# Fitting a nanobody to a bacterial transcriptional regulator

The target, a putative transcriptional regulator from bacteria, posed a problem of mixed chemistry. Its helices and loops presented tryptophans, leucines and prolines, which favor burial, close to aspartates and arginines, which need water or a polar partner. A nanobody had to accommodate both on one surface.

Target sequence: MIDLVFGRWTTPVLWVLNHHGKLRFTEVQKLLPDCTPKVLTQRLRQLEADGLVTRTYYAEMPPRVEYESTELARTLIPVFNALADWSDQHLAEVLAARAAYQGD

Starting nanobody: EVQLLESGGGLVQPGGSLRLSCAASGFLSEYDVLSWVRQAPGKGPEWVSGIKLINGRTYYADSVKGRFTISRDNSKNTLYLQMNSLRAEDTAVYYCARYFVHLLFVSSGYRGQGTLVTVSS

Predicted structure:
């Protein structure tokens, strides 16, 4: 269950779709520029397979593909909000610890 | 893709003030946290301050609260650190750093070459 939503990049991708609505692949990339196209593809496929994301193909010229969170995925919004609140409260502590650990 | 260039370092007397600048080039995400990290001679790096781009919320290490102010100019893509009431222990190379921070996900930071601040009589 935990790796359903907490794998690397899984939560950021799901958050973006929950909060920005229906997005194309390139729009998700712009919001998550550190996520490589390969990883983003893998995470979107995983989320679709798990019933958290819907992928819709439009046979247009050029073809258009859009991604959207499902109703099931949106039930996670209160959980994500709690994590965001914790992150906002403790970000300084986390970044300070990271700097000290790396010897940088 | 993101390049960071620090400037504004120099020699200043105790109690004095100095403003550091960091020019960011390349694409920044709204989920980025722009930060200042300093490294005193012979010591490990110390995170000093950060600002979240999505909401402008600022964060400070206890050692600098009340003396330092972080800010940014969106139109120039520039980060600032206003340092007041400087002390000898603030002597360090100051680095501008970028972290991608989303919920509990924190990427490795990217930082520039640094600018030296010396606080001495």
């Amino acid at each position: 269950m935990i790796d359903l939503v907490f794998g690397r990049w899984t939560t950021p991708v799901l958050w973006v779709l929950n909060h920005h609505g229906k997005l194309r692949f390139t729009e998700v990339q712009k919001l998550l520029p550190d996520c490589t196209p390969k990883v983003l593809t893998q995470r979107l496929r995983q989320l679709e397979a798990d019933g958290l994301v819907t992928r819709t193909y439009y046979a247009e010229m050029p073809p258009r593909v859009e991604y959207e969170s499902t109703e099931l995925a949106r039930t996670l919004i209160p959980v994500f909000n709690a994590l965001a609140d914790w992150s906002d409260q403790h970000l300084a502590e986390v970044l300070a610890a990271r700097a000290a650990y790396q010897g940088d | 893709e993101v390049q960071l260039l620090e400037s504004g370092g120099g020699l200043v007397q105790p109690g004095g003030s100095l403003r550091l600048s960091c020019a960011a080039s390349g694409f920044l995400s709204e989920y980025d946290v722009l930060s200042w990290v300093r490294q005193a001679p012979g010591k490990g790096p110390e995170w000093v301050s950060g600002i979240k781009l999505i909401n402008g919320r600022t964060y400070y290490a206890d050692s600098v609260k009340g003396r330092f102010t972080i800010s940014r100019d969106n139109s120039k893509n520039t980060l600032y650190l206003q340092m007041n009431s400087l002390r000898a222990e603030d002597t360090a190379v100051y680095y501008c750093a970028r972290y991608f921070v989303h919920l509990l996900f924190v990427s490795s930071g990217y930082r520039g070459q640094g600018t030296l601040v010396t606080v001495s009589s």

Nothing was measured: all structures and outcomes here were computed predictions. Residues are numbered sequentially along each chain, without an antibody numbering scheme.

At the start, the binder's CDR3 loop reached from target Trp9 and Trp15 to the helical stretch running from Phe80 to Arg98. CDR2 and the framework lay along that stretch, while CDR1 met target Trp15, His20 and Leu31. Each trial edited the best design so far, called the parent. Edits always came in groups, so no outcome could be assigned to one alone.

## The three loops across the target's helices

Trial 1 changed arginine 98 to tyrosine, leucine 103 to valine and serine 107 to aspartate, all in CDR3; the binder was predicted to bind less readily. In the parent, binder Arg98 formed a salt bridge with target Asp34, and Leu103 nestled among target Thr11, Trp15, Phe80, Leu83 and Ala84. The variant could not be placed reliably, so a lost charge pair and an underfilled pocket were only plausible causes.

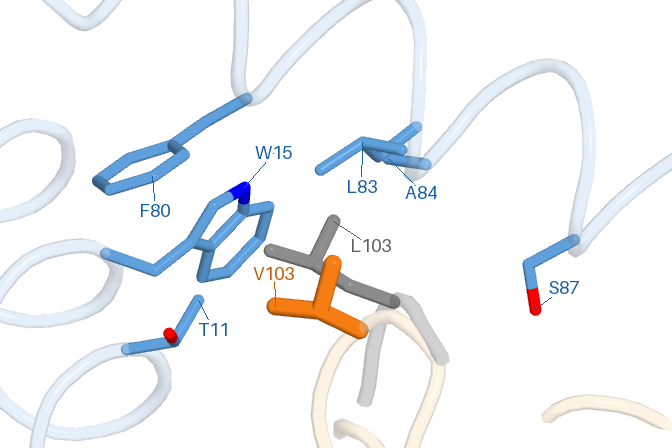
Leucine 103 to valine near target Trp15, Phe80 and Leu83, with the old side chain gray, the new one orange and target residues blue. These views use one predicted model apiece and draw its polar contacts as dashes; the description keeps to bonds found in a majority of the models.

For trial 2, tyrosine 31 to valine in CDR1 and tyrosine 59 to phenylalanine in CDR2, the computed outlook was negative. Tyr31 had hydrogen-bonded to target Trp15 and His20, and Tyr59 to the backbone of target Asp88. Neither new side chain could make such bonds, which may be why no dependable pose emerged.

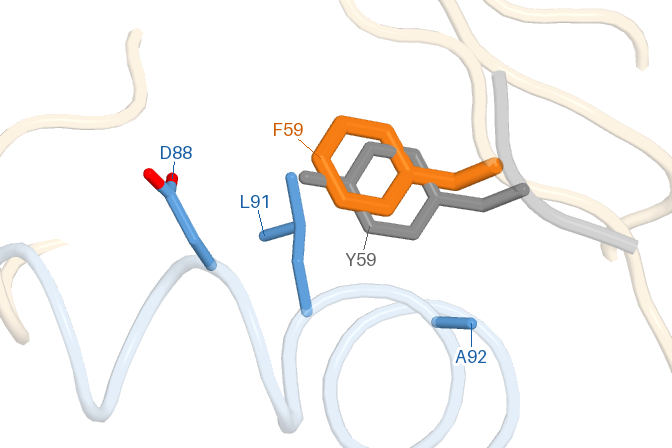
Tyrosine 59 to phenylalanine beside target Asp88, Leu91 and Ala92.

Following histidine 102 to phenylalanine and serine 107 to arginine in trial 3, predicted binding was about as strong as before, and the parent stayed. Phe102 kept the histidine's packing against target Pro12 and Trp15 without its hydrogen bond. Position 107 gave up a backbone hydrogen bond to target Arg98 and brought positive charge near target Arg8, with no evident net cost.

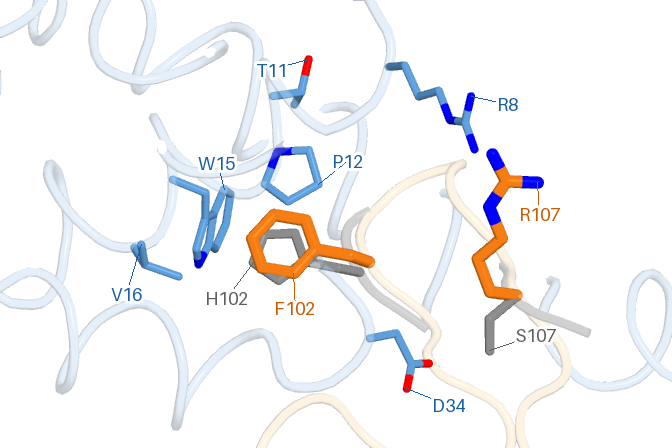
Histidine 102 to phenylalanine and serine 107 to arginine, with target Arg8, Pro12 and Trp15.

Trial 4 combined arginine 57 to asparagine, tyrosine 59 to arginine and valine 106 to glutamate, which seemed to leave modelled affinity lower. The parent's CDR2 pair had covered target Asp88, Leu91 and Ala92, while Val106 rested against target Arg98. Charges replacing packing side chains may have been costly to bury, though the variant's pose was too uncertain to tell.

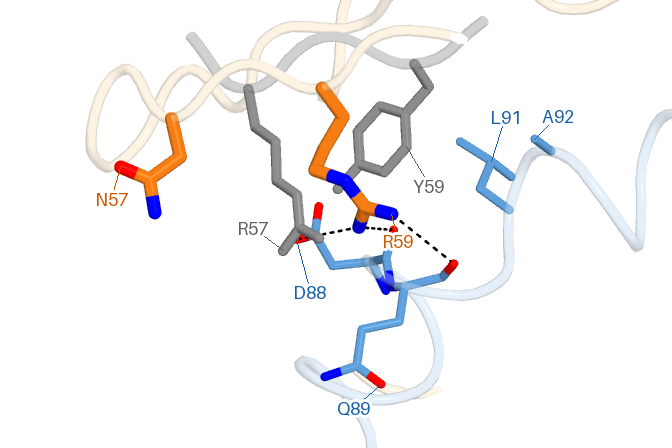
Arginine 57 to asparagine and tyrosine 59 to arginine, near target Asp88, Leu91 and Ala92.

## Around target Trp9 and the Leu32 to Asp34 loop

Trial 5 changed phenylalanine 100 to leucine and serine 108 to glycine in CDR3. If tested, it would be expected to come out ahead of the parent. Phe100 had touched target Trp9 and Leu32; Leu100 also reached Pro33 and Asp34, perhaps because a branched chain followed this loop more closely. Position 108 only grazed the target in either form, while binder Ser29 and Tyr31 gained packing on target Leu31. Both edits were carried forward.

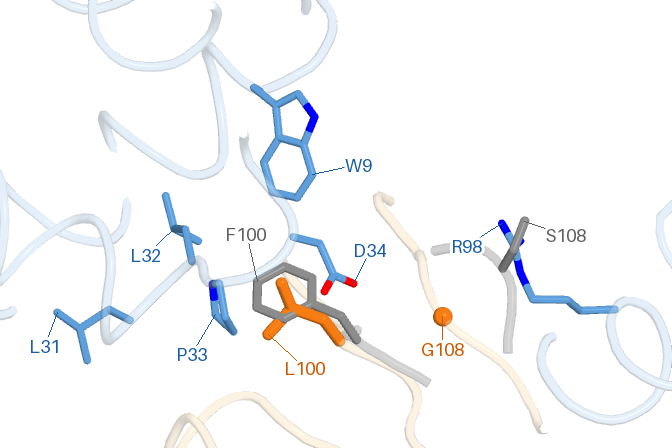
Phenylalanine 100 to leucine and serine 108 to glycine, with target Trp9, Leu32, Pro33 and Asp34.

As a result of trial 6's tyrosine 31 to valine, valine 33 to tryptophan and serine 107 to aspartate, much predicted affinity was lost, along with any clear pose. Besides removing Tyr31's hydrogen bonds, the edits put a large ring where Val33 had met target Leu91 and Leu95. Ser107 in this parent hydrogen-bonded to target Asp34, which would probably repel an aspartate.

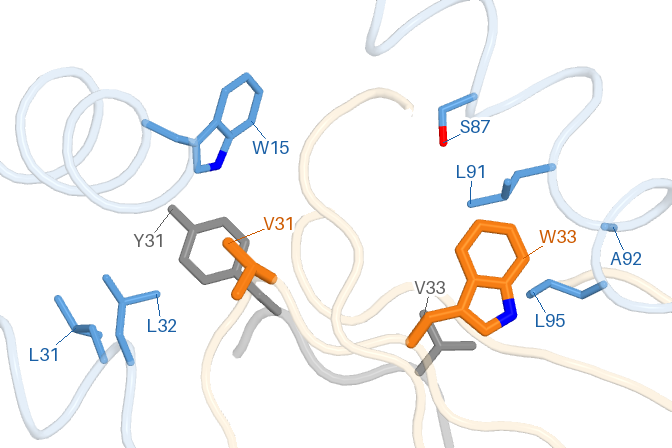
Tyrosine 31 to valine and valine 33 to tryptophan, with target Trp15, Leu31, Leu91 and Leu95.

Trial 7 changed lysine 52 to isoleucine in CDR2 and leucine 100 to tryptophan; the modelled binder now bound less readily. Ile52 still touched target Leu91 but lost the salt bridge to Asp88. Trp100 lay against target Trp9 and Pro12, leaving the Leu32 loop, and CDR1 lost its packing on target Leu31.

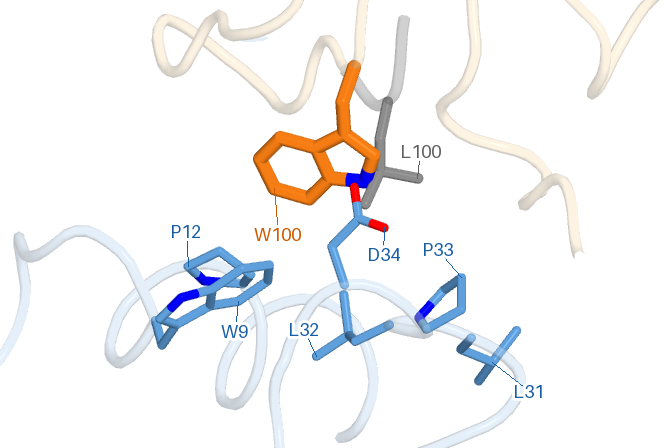
Leucine 100 to tryptophan among target Trp9, Pro12, Leu32 and Pro33.

The predicted outlook for trial 8, leucine 103 to arginine and phenylalanine 105 to leucine, was unfavorable. Arg103 kept the backbone hydrogen bond to target Ser87 but lost Phe80, and its charge probably suited this nonpolar pocket poorly. Position 105 shifted from target Thr11 and Pro12 to Arg8, Trp9 and Pro12.

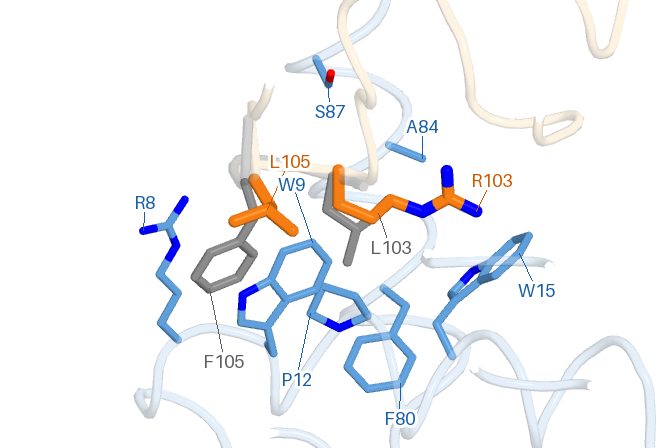
Leucine 103 to arginine and phenylalanine 105 to leucine, with target Trp9, Pro12, Trp15 and Phe80.

Following serine 29 to methionine in CDR1 and lysine 52 to threonine in trial 9, computed binding was weaker. Met29 added contact with target Lys30 but gave up serine's hydrogen bond to the Leu31 backbone. Thr52 lost the bridge to target Asp88 and scarcely reached Leu91. The added packing apparently did not repay these losses.

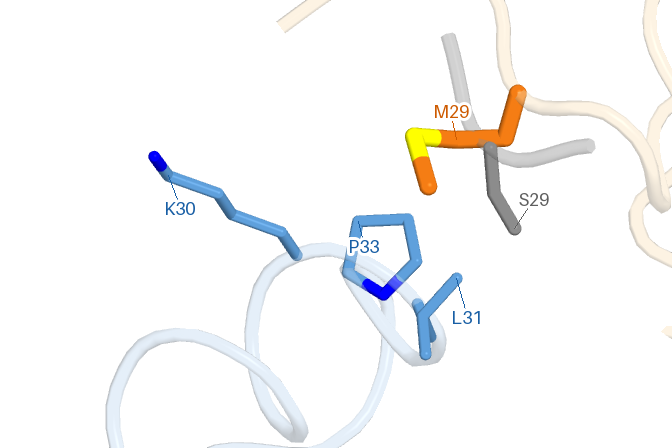
Serine 29 to methionine beside target Lys30, Leu31 and Pro33.

In trial 10, leucine 100 to phenylalanine and phenylalanine 105 to leucine appeared to leave predicted affinity about where it was, so the parent stayed. Phe100 covered target Trp9, Leu32 and Pro33 but missed Asp34, and CDR1 lost packing on target Leu31. New contacts from Leu105 to target Arg8 and Trp9, and from His102 to target Trp15, may have compensated.

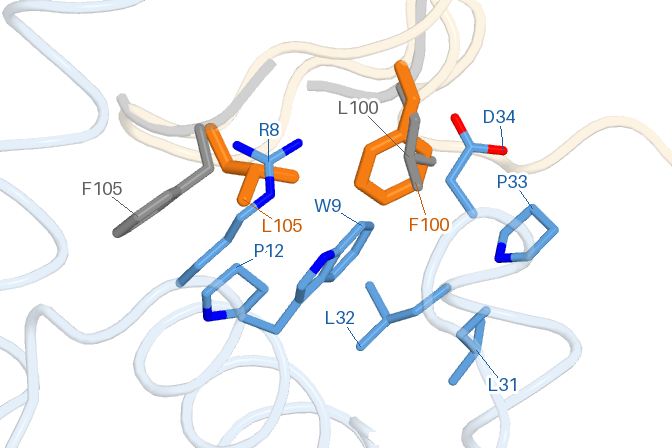
Leucine 100 to phenylalanine and phenylalanine 105 to leucine, near target Arg8, Trp9, Leu32 and Pro33.

Trial 11 changed valine 33 to methionine and binder arginine 98 to phenylalanine. In a test, it would be expected to fall far behind the parent. No trustworthy pose was found, but phenylalanine could not replace the salt bridge to target Asp34, and the longer methionine may have crowded target Leu91 and Leu95.

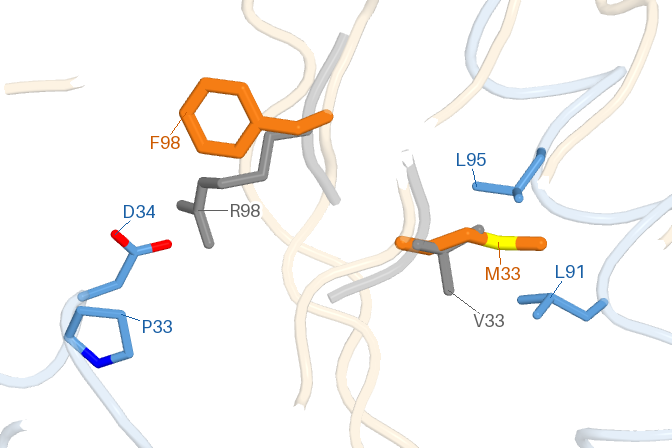
Valine 33 to methionine and arginine 98 to phenylalanine, with target Asp34, Leu91 and Leu95.

With serine 29 to tryptophan, leucine 100 to tyrosine and valine 106 to tyrosine in trial 12, a great deal of modelled affinity was lost. Ser29 and Leu100 had fitted against the target from Leu31 to Asp34, and Val106 against target Arg98. Larger rings may have overfilled these sites, though the variant's placement remained unresolved.

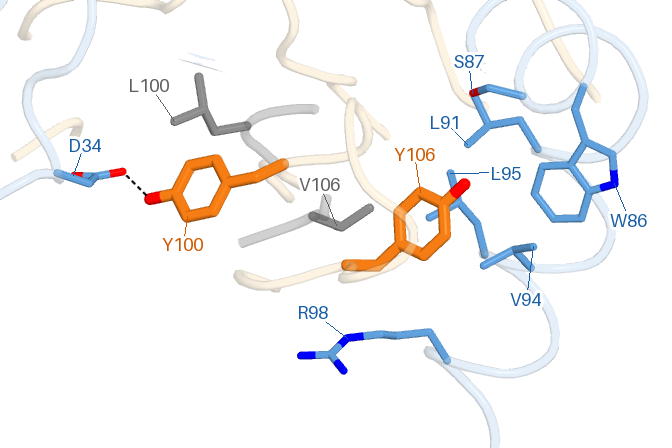
Leucine 100 to tyrosine and valine 106 to tyrosine, with target Asp34, Val94, Leu95 and Arg98.

## Between target Leu91 and Pro33

Trial 13 changed lysine 52 to tyrosine and leucine 100 to histidine; the binder was predicted to bind more readily. Tyr52 kept contact with target Leu91 without the Asp88 salt bridge, and His100 touched only target Pro33. Elsewhere, His102 gained packing on target Trp15 and a hydrogen bond to the Leu31 backbone, Leu104 reached target Ser87, and Ser29 lost its hold. These mixed changes did not clearly explain the gain. Both edits entered the parent.

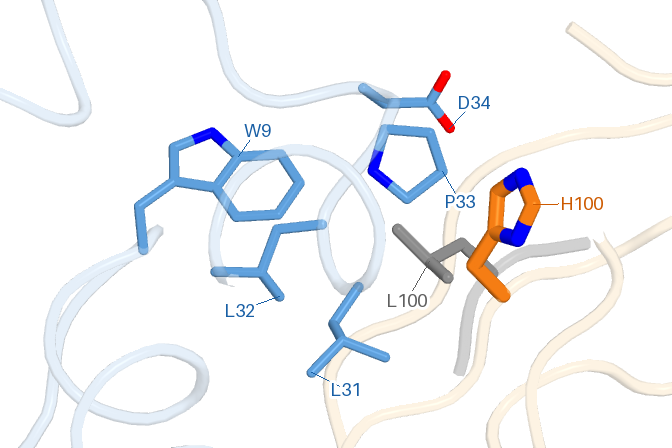
Leucine 100 to histidine near target Trp9, Leu32, Pro33 and Asp34.

For trial 14, glutamate 30 to threonine in CDR1 and valine 101 to tyrosine in CDR3, the modelled outlook was negative. Position 30 remained peripheral. Val101 had touched only target Leu91, whereas Tyr101 added Val94, Leu95 and a hydrogen bond to the Ser87 backbone. Ser29 regained its contacts, but binder Tyr31, Tyr59 and His100 each lost packing, suggesting that a richer local fit came at the expense of other sites.

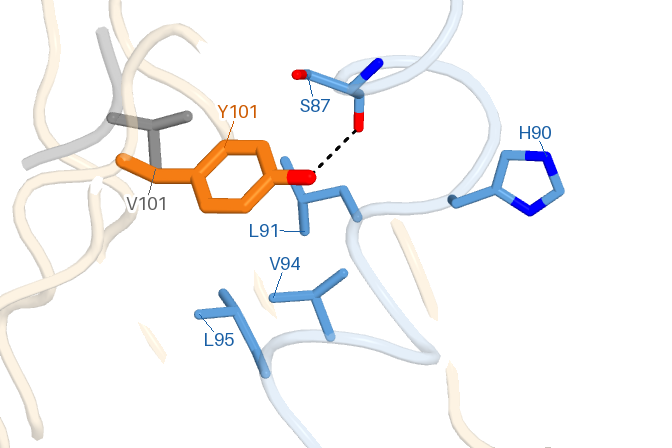
Valine 101 to tyrosine along target Ser87, Leu91, Val94 and Leu95.

After histidine 100 to phenylalanine and valine 106 to isoleucine in trial 15, predicted binding was far weaker. Phe100 exchanged target Pro33 for Trp9 and Leu32, and Ile106 added target Val94 and Leu95. Binder Tyr31 lost target His20 and Leu31, yet hydrogen bonds to target Trp15 and the bridge to Asp34 formed. The contacts did not account for so large a drop.

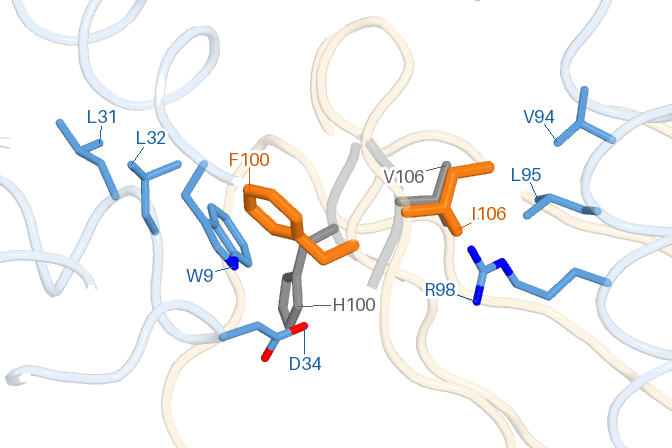
Histidine 100 to phenylalanine and valine 106 to isoleucine, with target Trp9, Leu32, Val94 and Arg98.

Trial 16, arginine 57 to tyrosine and valine 101 to serine, seemed to leave computed affinity lower. Tyr57 settled against target Asp88, which the arginine had only brushed, but Ser101 nearly lost target Leu91, and binder Leu104 left target Leu83. The reduced nonpolar packing may have outweighed new hydrogen bonds elsewhere to target Asp88 and Asp34.

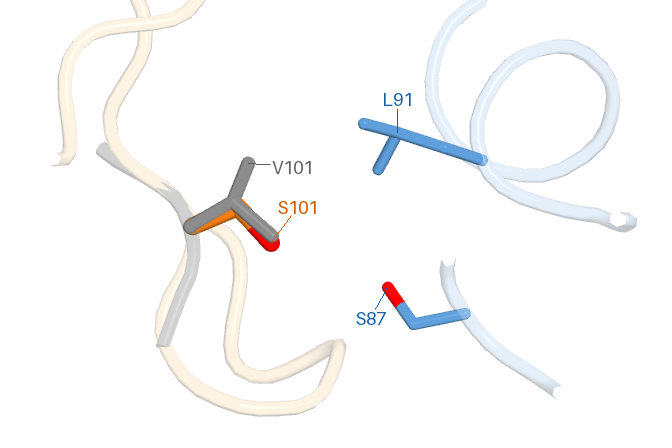
Valine 101 to serine beside target Ser87 and Leu91.

## CDR3 at target Pro12 and Trp15

Trial 17 changed histidine 100 to leucine and histidine 102 to isoleucine. If tested, it would be expected to outperform the parent. Leu100 again spanned target Trp9 and Leu32 through Asp34. Ile102 stayed on target Pro12 and Trp15 but dropped the hydrogen bond to the Leu31 backbone, which binder Ser29 engaged again. Aliphatic side chains plausibly suited these largely nonpolar patches, despite some lost contacts around target Asp88 and Leu91. Both edits were kept.

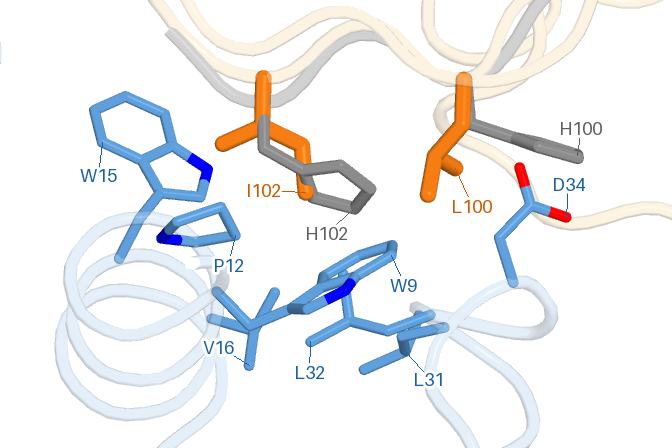
Histidine 100 to leucine and histidine 102 to isoleucine, with target Trp9, Pro12, Trp15 and Leu32.

As a result of isoleucine 102 to valine, phenylalanine 105 to lysine and glycine 109 to threonine in trial 18, predicted affinity was gained. Val102 preserved the packing on target Pro12 and Trp15. Lys105 still lay against target Trp9 and Pro12, but with its charge near Arg8, and Thr109 made no lasting contact where glycine had skimmed target Gln102. Binder Tyr52 also left target Leu91, so the contacts offered no clear explanation. All three edits were carried forward.

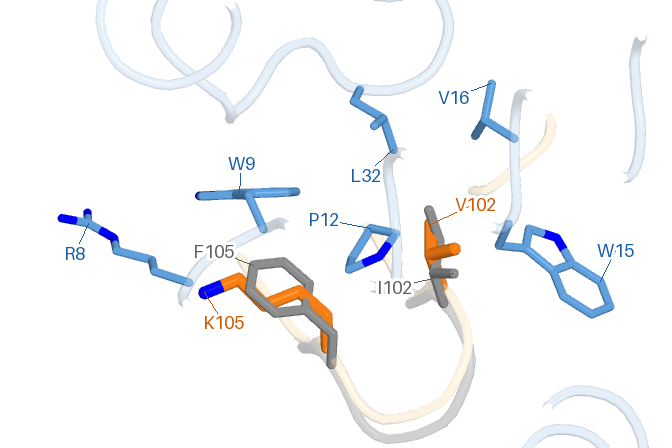
Isoleucine 102 to valine and phenylalanine 105 to lysine, near target Arg8, Trp9, Pro12 and Trp15.

Trial 19 changed valine 102 to glutamine and valine 106 to aspartate; the binder was predicted to bind far less readily, and no convincing pose emerged. Polar groups replaced valines that had packed against target Pro12, Trp15 and Arg98. Although aspartate can pair with arginine, the parent had held target Arg98 through packing and a backbone hydrogen bond, an arrangement a carboxylate may have disturbed.

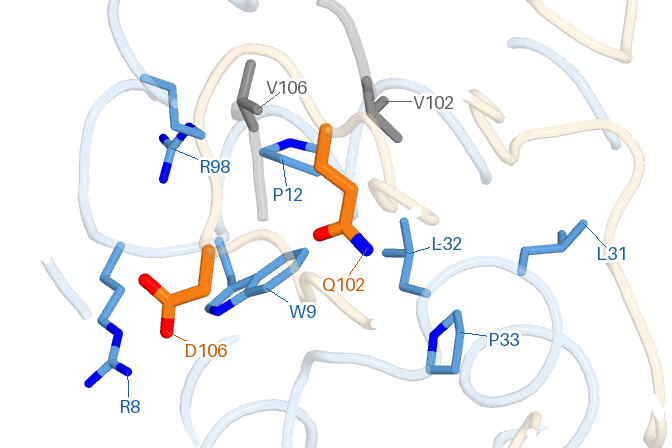
Valine 102 to glutamine and valine 106 to aspartate, laid onto the parent's pose, with target Trp9, Pro12 and Arg98.

## The whole interface

The best design came from trial 18 and ranked far above the start in predicted binding, with a confidently modelled interface. It differed from the start by Tyr52, Leu100, Val102, Lys105, Gly108 and Thr109.

Final nanobody: EVQLLESGGGLVQPGGSLRLSCAASGFLSEYDVLSWVRQAPGKGPEWVSGIYLINGRTYYADSVKGRFTISRDNSKNTLYLQMNSLRAEDTAVYYCARYLVVLLKVSGTYRGQGTLVTVSS

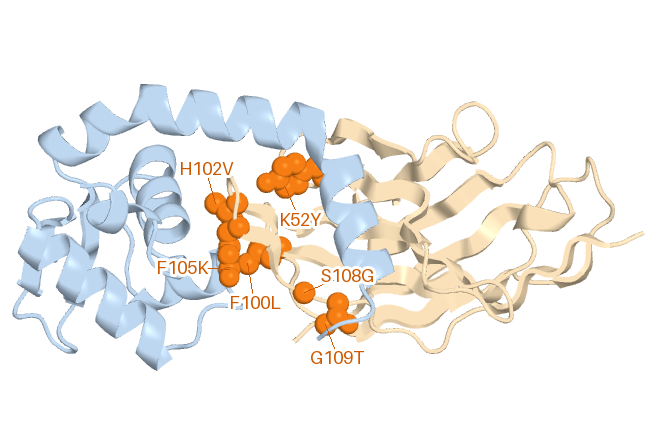
The final complex, with the target pale blue, the binder pale orange and side chains that differ from the start as orange spheres.

The predictions favored an aliphatic core in CDR3: leucine at 100 across target Trp9 and the Leu32 loop, valine at 101 on Leu91, valine at 102 on Pro12 and Trp15, leucine at 103 in the Phe80 pocket, and valine at 106 against target Arg98. Positions 100 and 102 allowed some latitude, since histidine and phenylalanine were tolerated in certain combinations.

Around that core, the favored designs kept specific polar partners: binder Tyr31 for target Trp15 and His20, Ser29 for the Leu31 backbone, Arg57 and Tyr59 for Asp88, and binder Arg98 and Ser107 for Asp34. Framework Trp47, never edited, covered target Ala92, Leu95 and Ala96. A salt bridge from binder position 52 was dispensable.

With the caution that every edit had companions, the predictions disfavored polar side chains at binder positions 101 and 103, acids at 106 or 107, extra bulk at 29 or 33, and removal of Tyr31 or Arg98. They generally favored modestly sized nonpolar side chains that fitted their own patch while leaving the neighboring hydrogen bonds within reach.